Engineer: The target is the DNA polymerase beta-like region from Methanospirillum: MNRDQEGFSSDEKVIFNVIYSYASQIQEKYGEKIKRVILFGSWARGEGNSGSDVDLLVITSKLPIKSKIDIIGTACSFFTKTNVYLSIKVFSEDEFEQERDFSFIKTVIMEGKQIA

The starting nanobody, numbered sequentially, is: QVQLQESGGGTVQPGGSLKLSCSAAPEDIDSIVVMGWFRQAPGQEREFVAGIILIVGTTYYADSVKGRFTISRDNAMNAVYLQMNSVKAEDTAVYYCAAKRFAFTNFRSQRGYYWGQGTQVTVSS

A model of the two together, with the target as the first chain:
Amino acid sequence: MNRDQEGFSSDEKVIFNVIYSYASQIQEKYGEKIKRVILFGSWARGEGNSGSDVDLLVITSKLPIKSKIDIIGTACSFFTKTNVYLSIKVFSEDEFEQERDFSFIKTVIMEGKQIA
Amino acid sequence: QVQLQESGGGTVQPGGSLKLSCSAAPEDIDSIVVMGWFRQAPGQEREFVAGIILIVGTTYYADSVKGRFTISRDNAMNAVYLQMNSVKAEDTAVYYCAAKRFAFTNFRSQRGYYWGQGTQVTVSS
């Protein structure tokens, strides 16, 4: 698959447009409470394809559970509009730090690419 | 670079309507995440007016224009529109089309936008 001058294939352009659009929407609603958005999994490893989920870790300041559910649920509207499945996990900064020695967070730290 | 072309500015009476248009080159559109409008009145800082997340169509408005202005898109024309209704004297400003490429930032902020040259809107009798 040919890459443009920015190094993106056509499939990667679609995926990254979806990722940045999602990030923009949650940042508009929650502002500075959205601290980081990290891509991990197959797309972060350069192994993604049309059948791969897009794995995102959203790191926030402390939020009520209703807001965390809303952040995750926003991914559903993106799927219906774009046919790209966003798999969202939401951690507070404290939860991320507390769990940094656990296998999931270690994997995100090793392979993750910070989107925001 | 993103090249933006605005049109539709002019003079309108208070309470009237005006429609602004902004287009991006077709080769730029697939990397543009957000398009929007900012405005700058004489002696003021440039301020956010309206924004749209292109791929999903979600729209956002400054409080001062909610209910009066509508931002929309036309993917076939690679264009974004600002419909201005019930205009007021305080809407007089240069209106700038703005676009963000692959970037995560608060899109109400001026940082990181590509800008059009601006189009004057004047509300007067």
């Amino acid at each position: 698959m040919n890459r443009d001058q920015e190094g993106f294939s056509s499939d990667e352009k679609v995926i990254f447009n979806v990722i940045y659009s999602y990030a923009s929407q949650i940042q508009e609603k929650y502002g500075e409470k959205i601290k980081r958005v990290i891509l991990f999994g197959s797309w972060a490893r350069g192994e993604g394809n049309s059948g791969s989920d897009v794995d995102l870790l959203v790191i926030t300041s402390k939020l009520p559970i209703k807001s965390k559910i809303d952040i995750i649920g926003t991914a559903c509207s993106f799927f219906t509009k774009t046919n790209v499945y966003l798999s969202i996990k939401v951690f507070s900064e404290d939860e991320f730090e507390q769990e940094r020695d656990f296998s999931f967070i270690k994997t995100v730290i090793m392979e993750g690419k910070q989107i925001a | 670079q993103v090249q933006l072309q605005e049109s539709g500015g002019g003079t309108v009476q208070p309470g009237g309507s005006l429609k602004l248009s902004c287009s991006a080159a077709p080769e730029d559109i697939d990397s543009i995440v957000v398009m929007g409008w900012f405005r700058q009145a004489p002696g003021q800082e440039r301020e956010f007016v309206a924004g749209i997340i292109l791929i999903v169509g979600t729209t956002y408005y400054a409080d001062s224009v909610k209910g009066r202005f509508t931002i929309s898109r036309d993917n076939a024309m690679n264009a974004v529109y600002l419909q201005m209704n019930s205009v007021k004297a305080e809407d007089t400003a240069v209106y700038y089309c703005a676009a963000k490429r692959f970037a995560f930032t608060n899109f109400r902020s001026q940082r990181g936008y590509y800008w059009g040259q601006g189009t004057q809107v004047t509300v007067s009798s």

Analyst: All structures and binding changes here are computed predictions, not measurements.

Engineer: In the model, does the binder change Y113D tighten or loosen the complex?

Analyst: It loosens it, so the starting design remains our reference. Neither side chain at this CDR3 position steadily touches the target. Elsewhere, binder I55 loses target N17 and binder F107 loses target E28, suggesting an indirect effect.

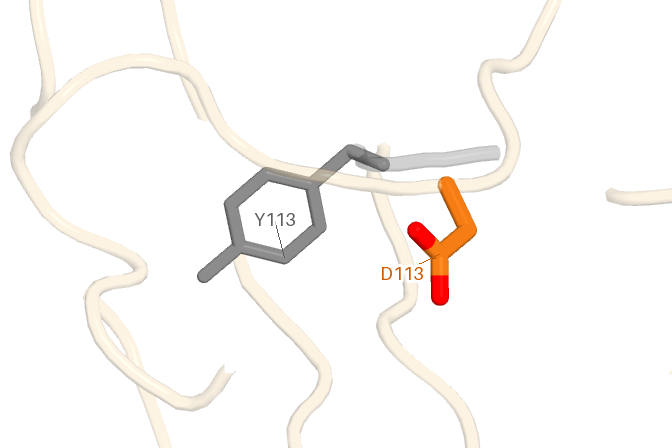
Y113D, with the old side chain gray and the new one orange; target residues, otherwise blue, are too distant to appear. Only one of the repeated predictions is pictured each time, with dashes for its possible hydrogen bonds; some don't hold up in repeat predictions, and the text doesn't count them.

Engineer: Is binding preserved in the N106R+F107I candidate?

Analyst: Preserved and greatly improved, by prediction, making it the reference. In CDR3, N106 has no lasting contact, whereas R106 lies against target Q27 and forms a backbone hydrogen bond with it. I107 keeps phenylalanine's contact with target E28, adds a backbone hydrogen bond there and reaches target S24. The loop may fit this helix better, though neither change can be credited alone.

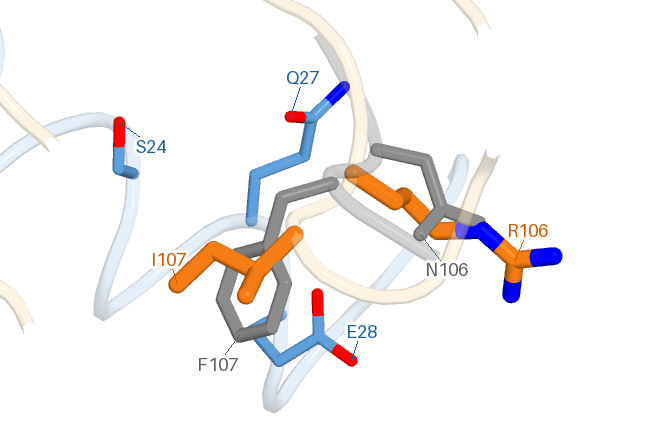
N106R+F107I beside target S24, Q27 and E28.

Engineer: Is V33L+Y114W something I'd regret ordering?

Analyst: Probably; predicted binding gets much worse, with no reliable placement of the binder. In the reference, V33 in CDR1 sits against target Y20 and S21, while Y114 in CDR3 has no stable contact. Leucine may crowd the helix, but the tryptophan could also be responsible.

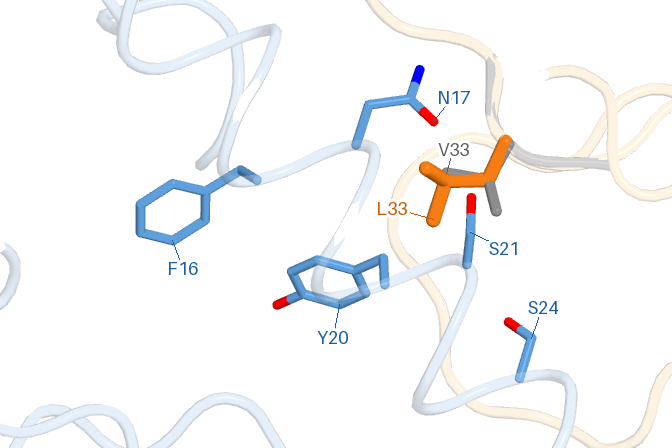
V33L overlaid on the reference pose, near target N17, Y20 and S21.

Engineer: What's the binding verdict on A103G?

Analyst: Favorable: stronger predicted binding, so it joins the reference. In CDR3, alanine grazes target Y20 and S24, and glycine only Y20. Binder I53, F102 and T105 gain contact with target S24, K13 and Y20 respectively, while binder F104 gives up target A23, Q27 and A116. Glycine's small size and flexibility may let the loop resettle.

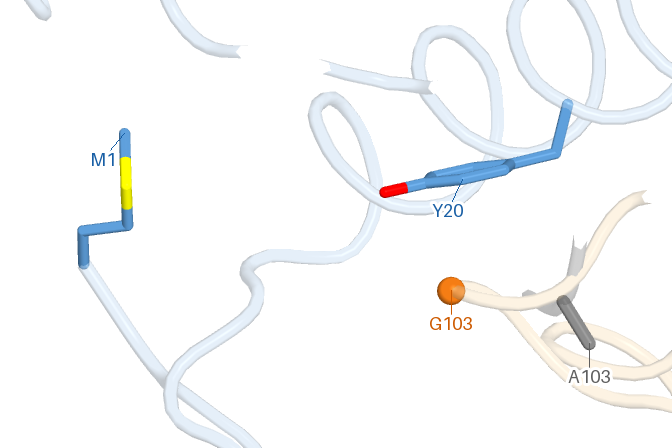
A103G with target M1 and Y20.

Engineer: Does R106K tighten or loosen the modelled complex?

Analyst: Neither; it is about the same, and the reference keeps arginine. R106 rests on target Q27 and hydrogen-bonds to the backbone of target G31, while lysine merely brushes Q27. Those arginine contacts appear dispensable.

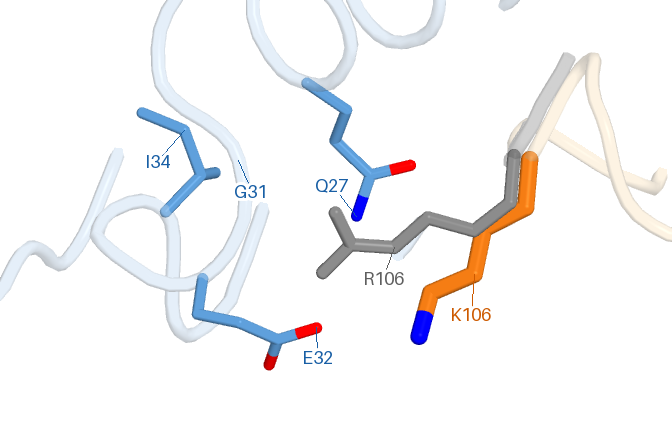
R106K near target Q27 and G31.

Engineer: Does binding survive Y60E+F104Y?

Analyst: No, it's predicted to fall sharply, and no dependable pose emerges. In the reference, Y60 in CDR2 leans on target E28, and F104 in CDR3 skims target Y20 and S24. A glutamate beside E28 could be repelled, though its effect can't be separated from the added hydroxyl at 104.

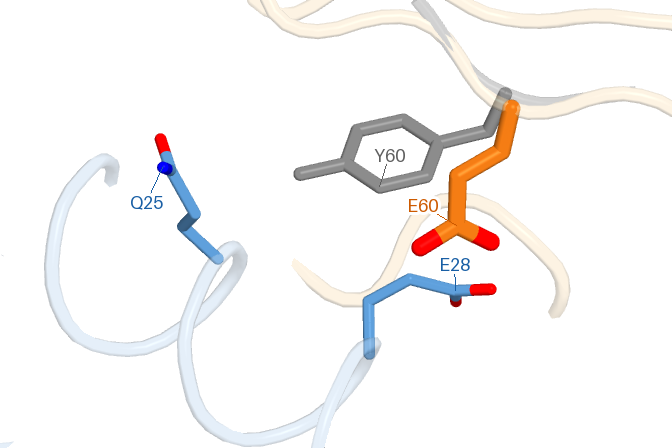
Y60E superimposed on the reference pose, with target Q25 and E28.

Engineer: Would I regret ordering D30G+T105S?

Analyst: Probably; computed binding is far weaker. D30 in CDR1 has a backbone hydrogen bond to target N17, whereas glycine only grazes target K13 and N17. Binder T105 nestles against target Y20, A23 and A116 and hydrogen-bonds with S24 and Q27; serine retains just a faint touch on Q27. Losing threonine's methyl group, loosening CDR1, or both could explain it.

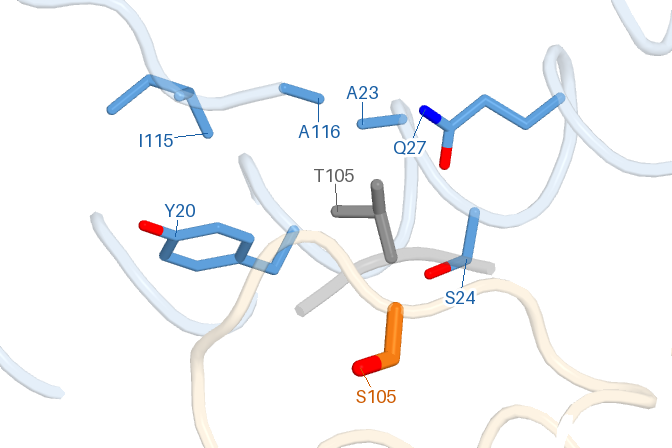
T105S among target Y20, A23, S24, Q27 and A116.

Engineer: What's the verdict on I55M?

Analyst: Unfavorable: much weaker predicted binding. I55 in CDR2 fits against target N17, V18, S21 and F78. Methionine keeps N17 and V18 but trades the others for target T82. Both side chains are hydrophobic, so isoleucine's compact, branched shape may be what matters.

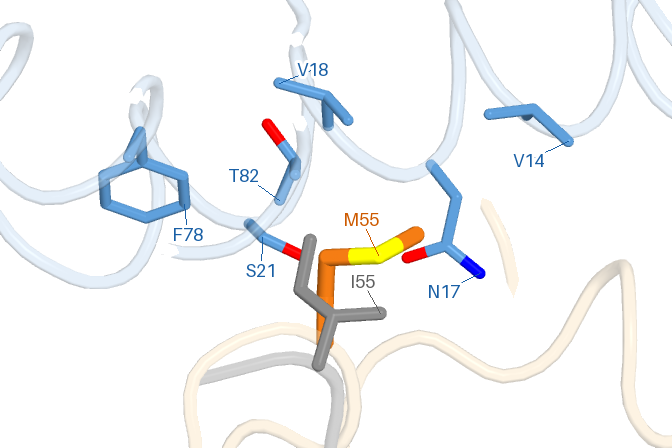
I55M with target N17, V18, S21, F78 and T82.

Engineer: Is the modelled complex tighter or looser with Y60R+G103M?

Analyst: Much looser. R60 keeps tyrosine's contact with target E28 and adds a salt bridge, and M103 lightly touches target Y20 and S24. However, binder T105 loses its hold on target Y20 and A23 and its backbone hydrogen bond to S24. Bulk at 103 may displace the loop, consistent with glycine outperforming alanine, but R60 could contribute.

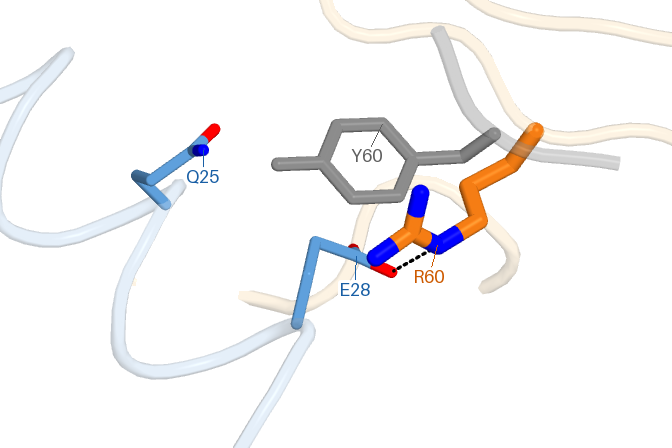
Y60R beside target Q25 and E28.

Engineer: Is binding preserved with V56I?

Analyst: Yes, essentially preserved in the prediction, and the reference keeps valine. Either residue at this CDR2 position contacts target F78 and K81, so the extra carbon seems to add little.

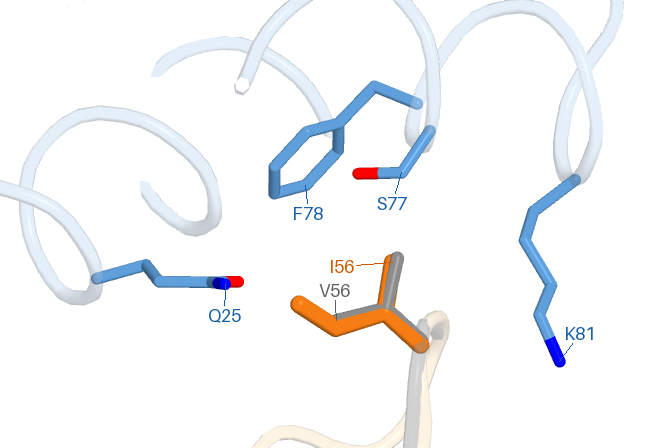
V56I near target F78 and K81.

Engineer: Binding-wise, would I regret Y60H?

Analyst: Not really; expected binding is about unchanged, and tyrosine stays. Histidine lies against target E28 as tyrosine does, suggesting a smaller ring suffices. Meanwhile, binder I55 exchanges target S21 for T82.

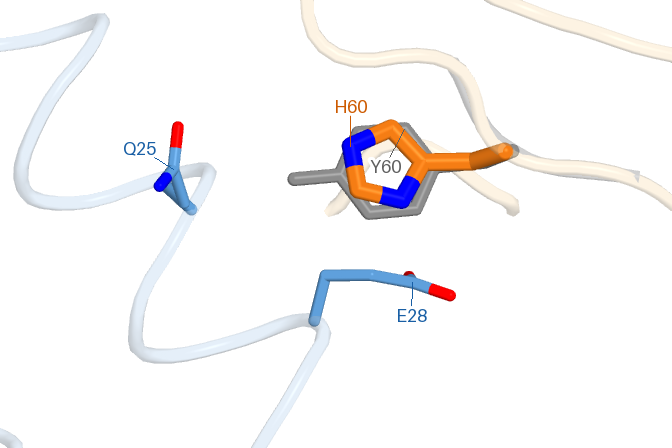
Y60H with target Q25 and E28.

Engineer: What's the binding verdict on I53R+R106G?

Analyst: Unfavorable: far weaker computed binding, without a trustworthy pose. In the reference, I53 in CDR2 covers target S21, S24 and Q25, where a long, charged arginine may not fit. Glycine at 106 also removes the side chain near target Q27 and G31 and may slacken CDR3. Either could be at fault.

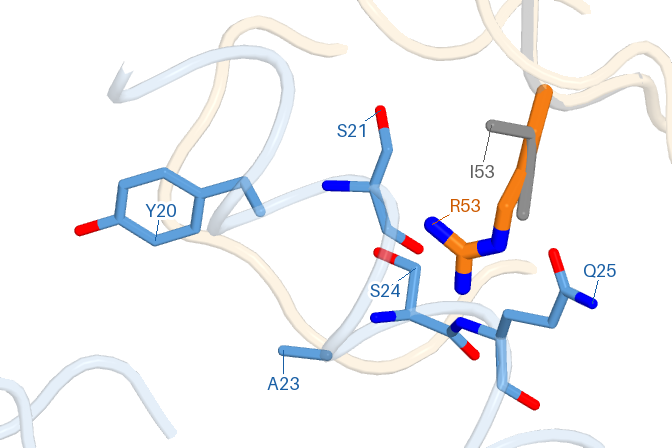
I53R placed on the reference pose, near target S21, S24 and Q25.

Engineer: In the model, does Y60L+R108E tighten or loosen the complex?

Analyst: It loosens it greatly. L60 still touches target E28, but R108E in CDR3 replaces a salt bridge to E28 with a nearby negative charge. Binder I107 also loses target S24. Repulsion is a plausible cause, though this candidate doesn't isolate it.

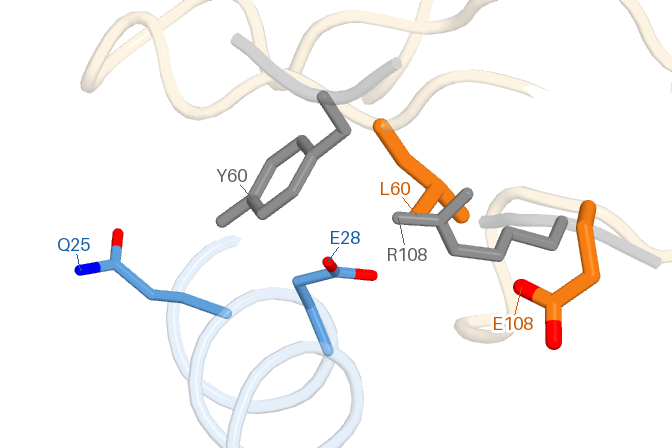
Y60L+R108E beside target Q25 and E28.

Engineer: Does the I55W candidate preserve binding?

Analyst: No, predicted binding is greatly reduced. Tryptophan keeps target V18 and reaches V14 and T82, but abandons N17, S21 and F78. The salt bridge from binder R101 to target E6 also disappears, so the large ring may shift the binder.

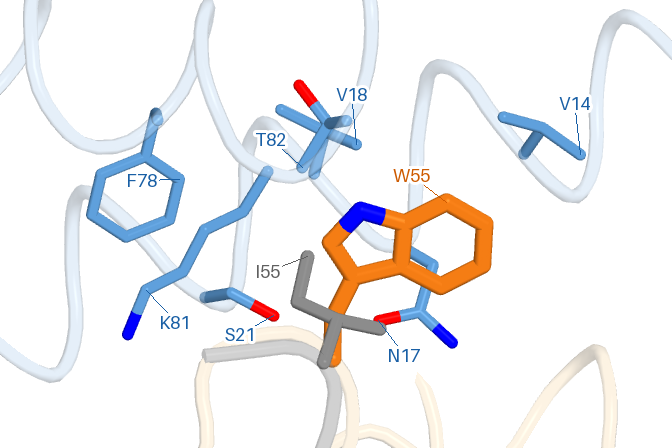
I55W among target V14, N17, V18, S21, F78 and T82.

Engineer: Is D30F+I53L an order I'd regret?

Analyst: No, it improves predicted binding and becomes the reference. F30 retains the backbone hydrogen bond to target N17 and adds hydrophobic contact with target V14. L53 keeps target S21 and Q25 but releases S24. Binder V33 gains target N17, and binder V56 adds a backbone hydrogen bond to target K81. Binder I55 trades target V18, S21 and F78 for T82, so losing those contacts is unlikely by itself to explain the earlier results at 55. Covering V14 may help, but the credit belongs to the pair.

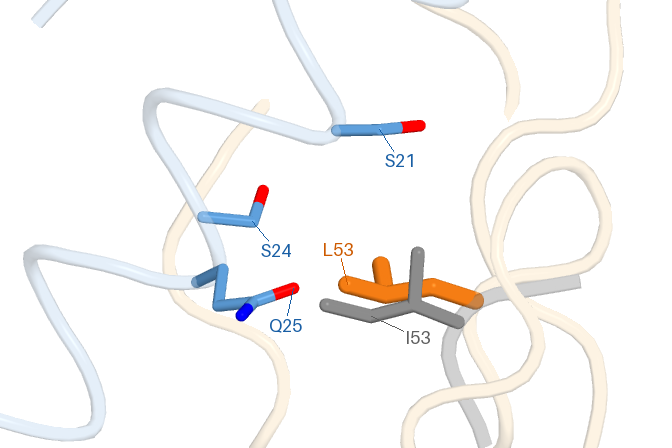
I53L with target S21, S24 and Q25.

Engineer: Which design is best overall?

Analyst: The one carrying D30F+I53L+A103G+N106R+F107I, which has a confidently modelled interface and is predicted to bind far better than the start: QVQLQESGGGTVQPGGSLKLSCSAAPEDIFSIVVMGWFRQAPGQEREFVAGILLIVGTTYYADSVKGRFTISRDNAMNAVYLQMNSVKAEDTAVYYCAAKRFGFTRIRSQRGYYWGQGTQVTVSS

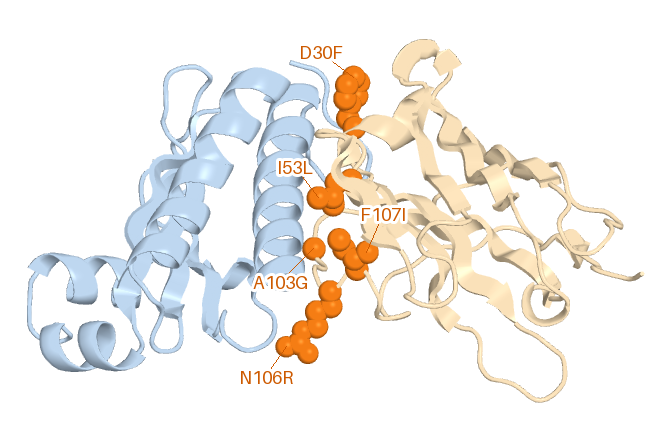
The final complex, with the target pale blue, the binder pale orange and the changed side chains as orange spheres.

Engineer: What does this target want from a binder?

Analyst: The predictions favor hydrophobic side chains along the target helix from K13 to E28: binder F30, V33, L53, I55, F102 and I107, with V56 on neighboring target F78 and K81. Polar contacts complete the interface. Binder T58 and T105 hydrogen-bond to target Q25 and Q27, the CDR1 backbone holds target N17, and binder R101 and R108 pair with target E6 and E28.

Single changes support glycine at binder position 103, isoleucine over methionine or tryptophan at 55, and tyrosine over aspartate at 113, while V56I, Y60H and R106K are tolerated. Less certainly, because the evidence comes from paired changes, the predictions favor keeping T105 and avoiding acidic residues near target E28, extra bulk at binder positions 33 and 103, arginine at 53, and glycine at 30 or 106.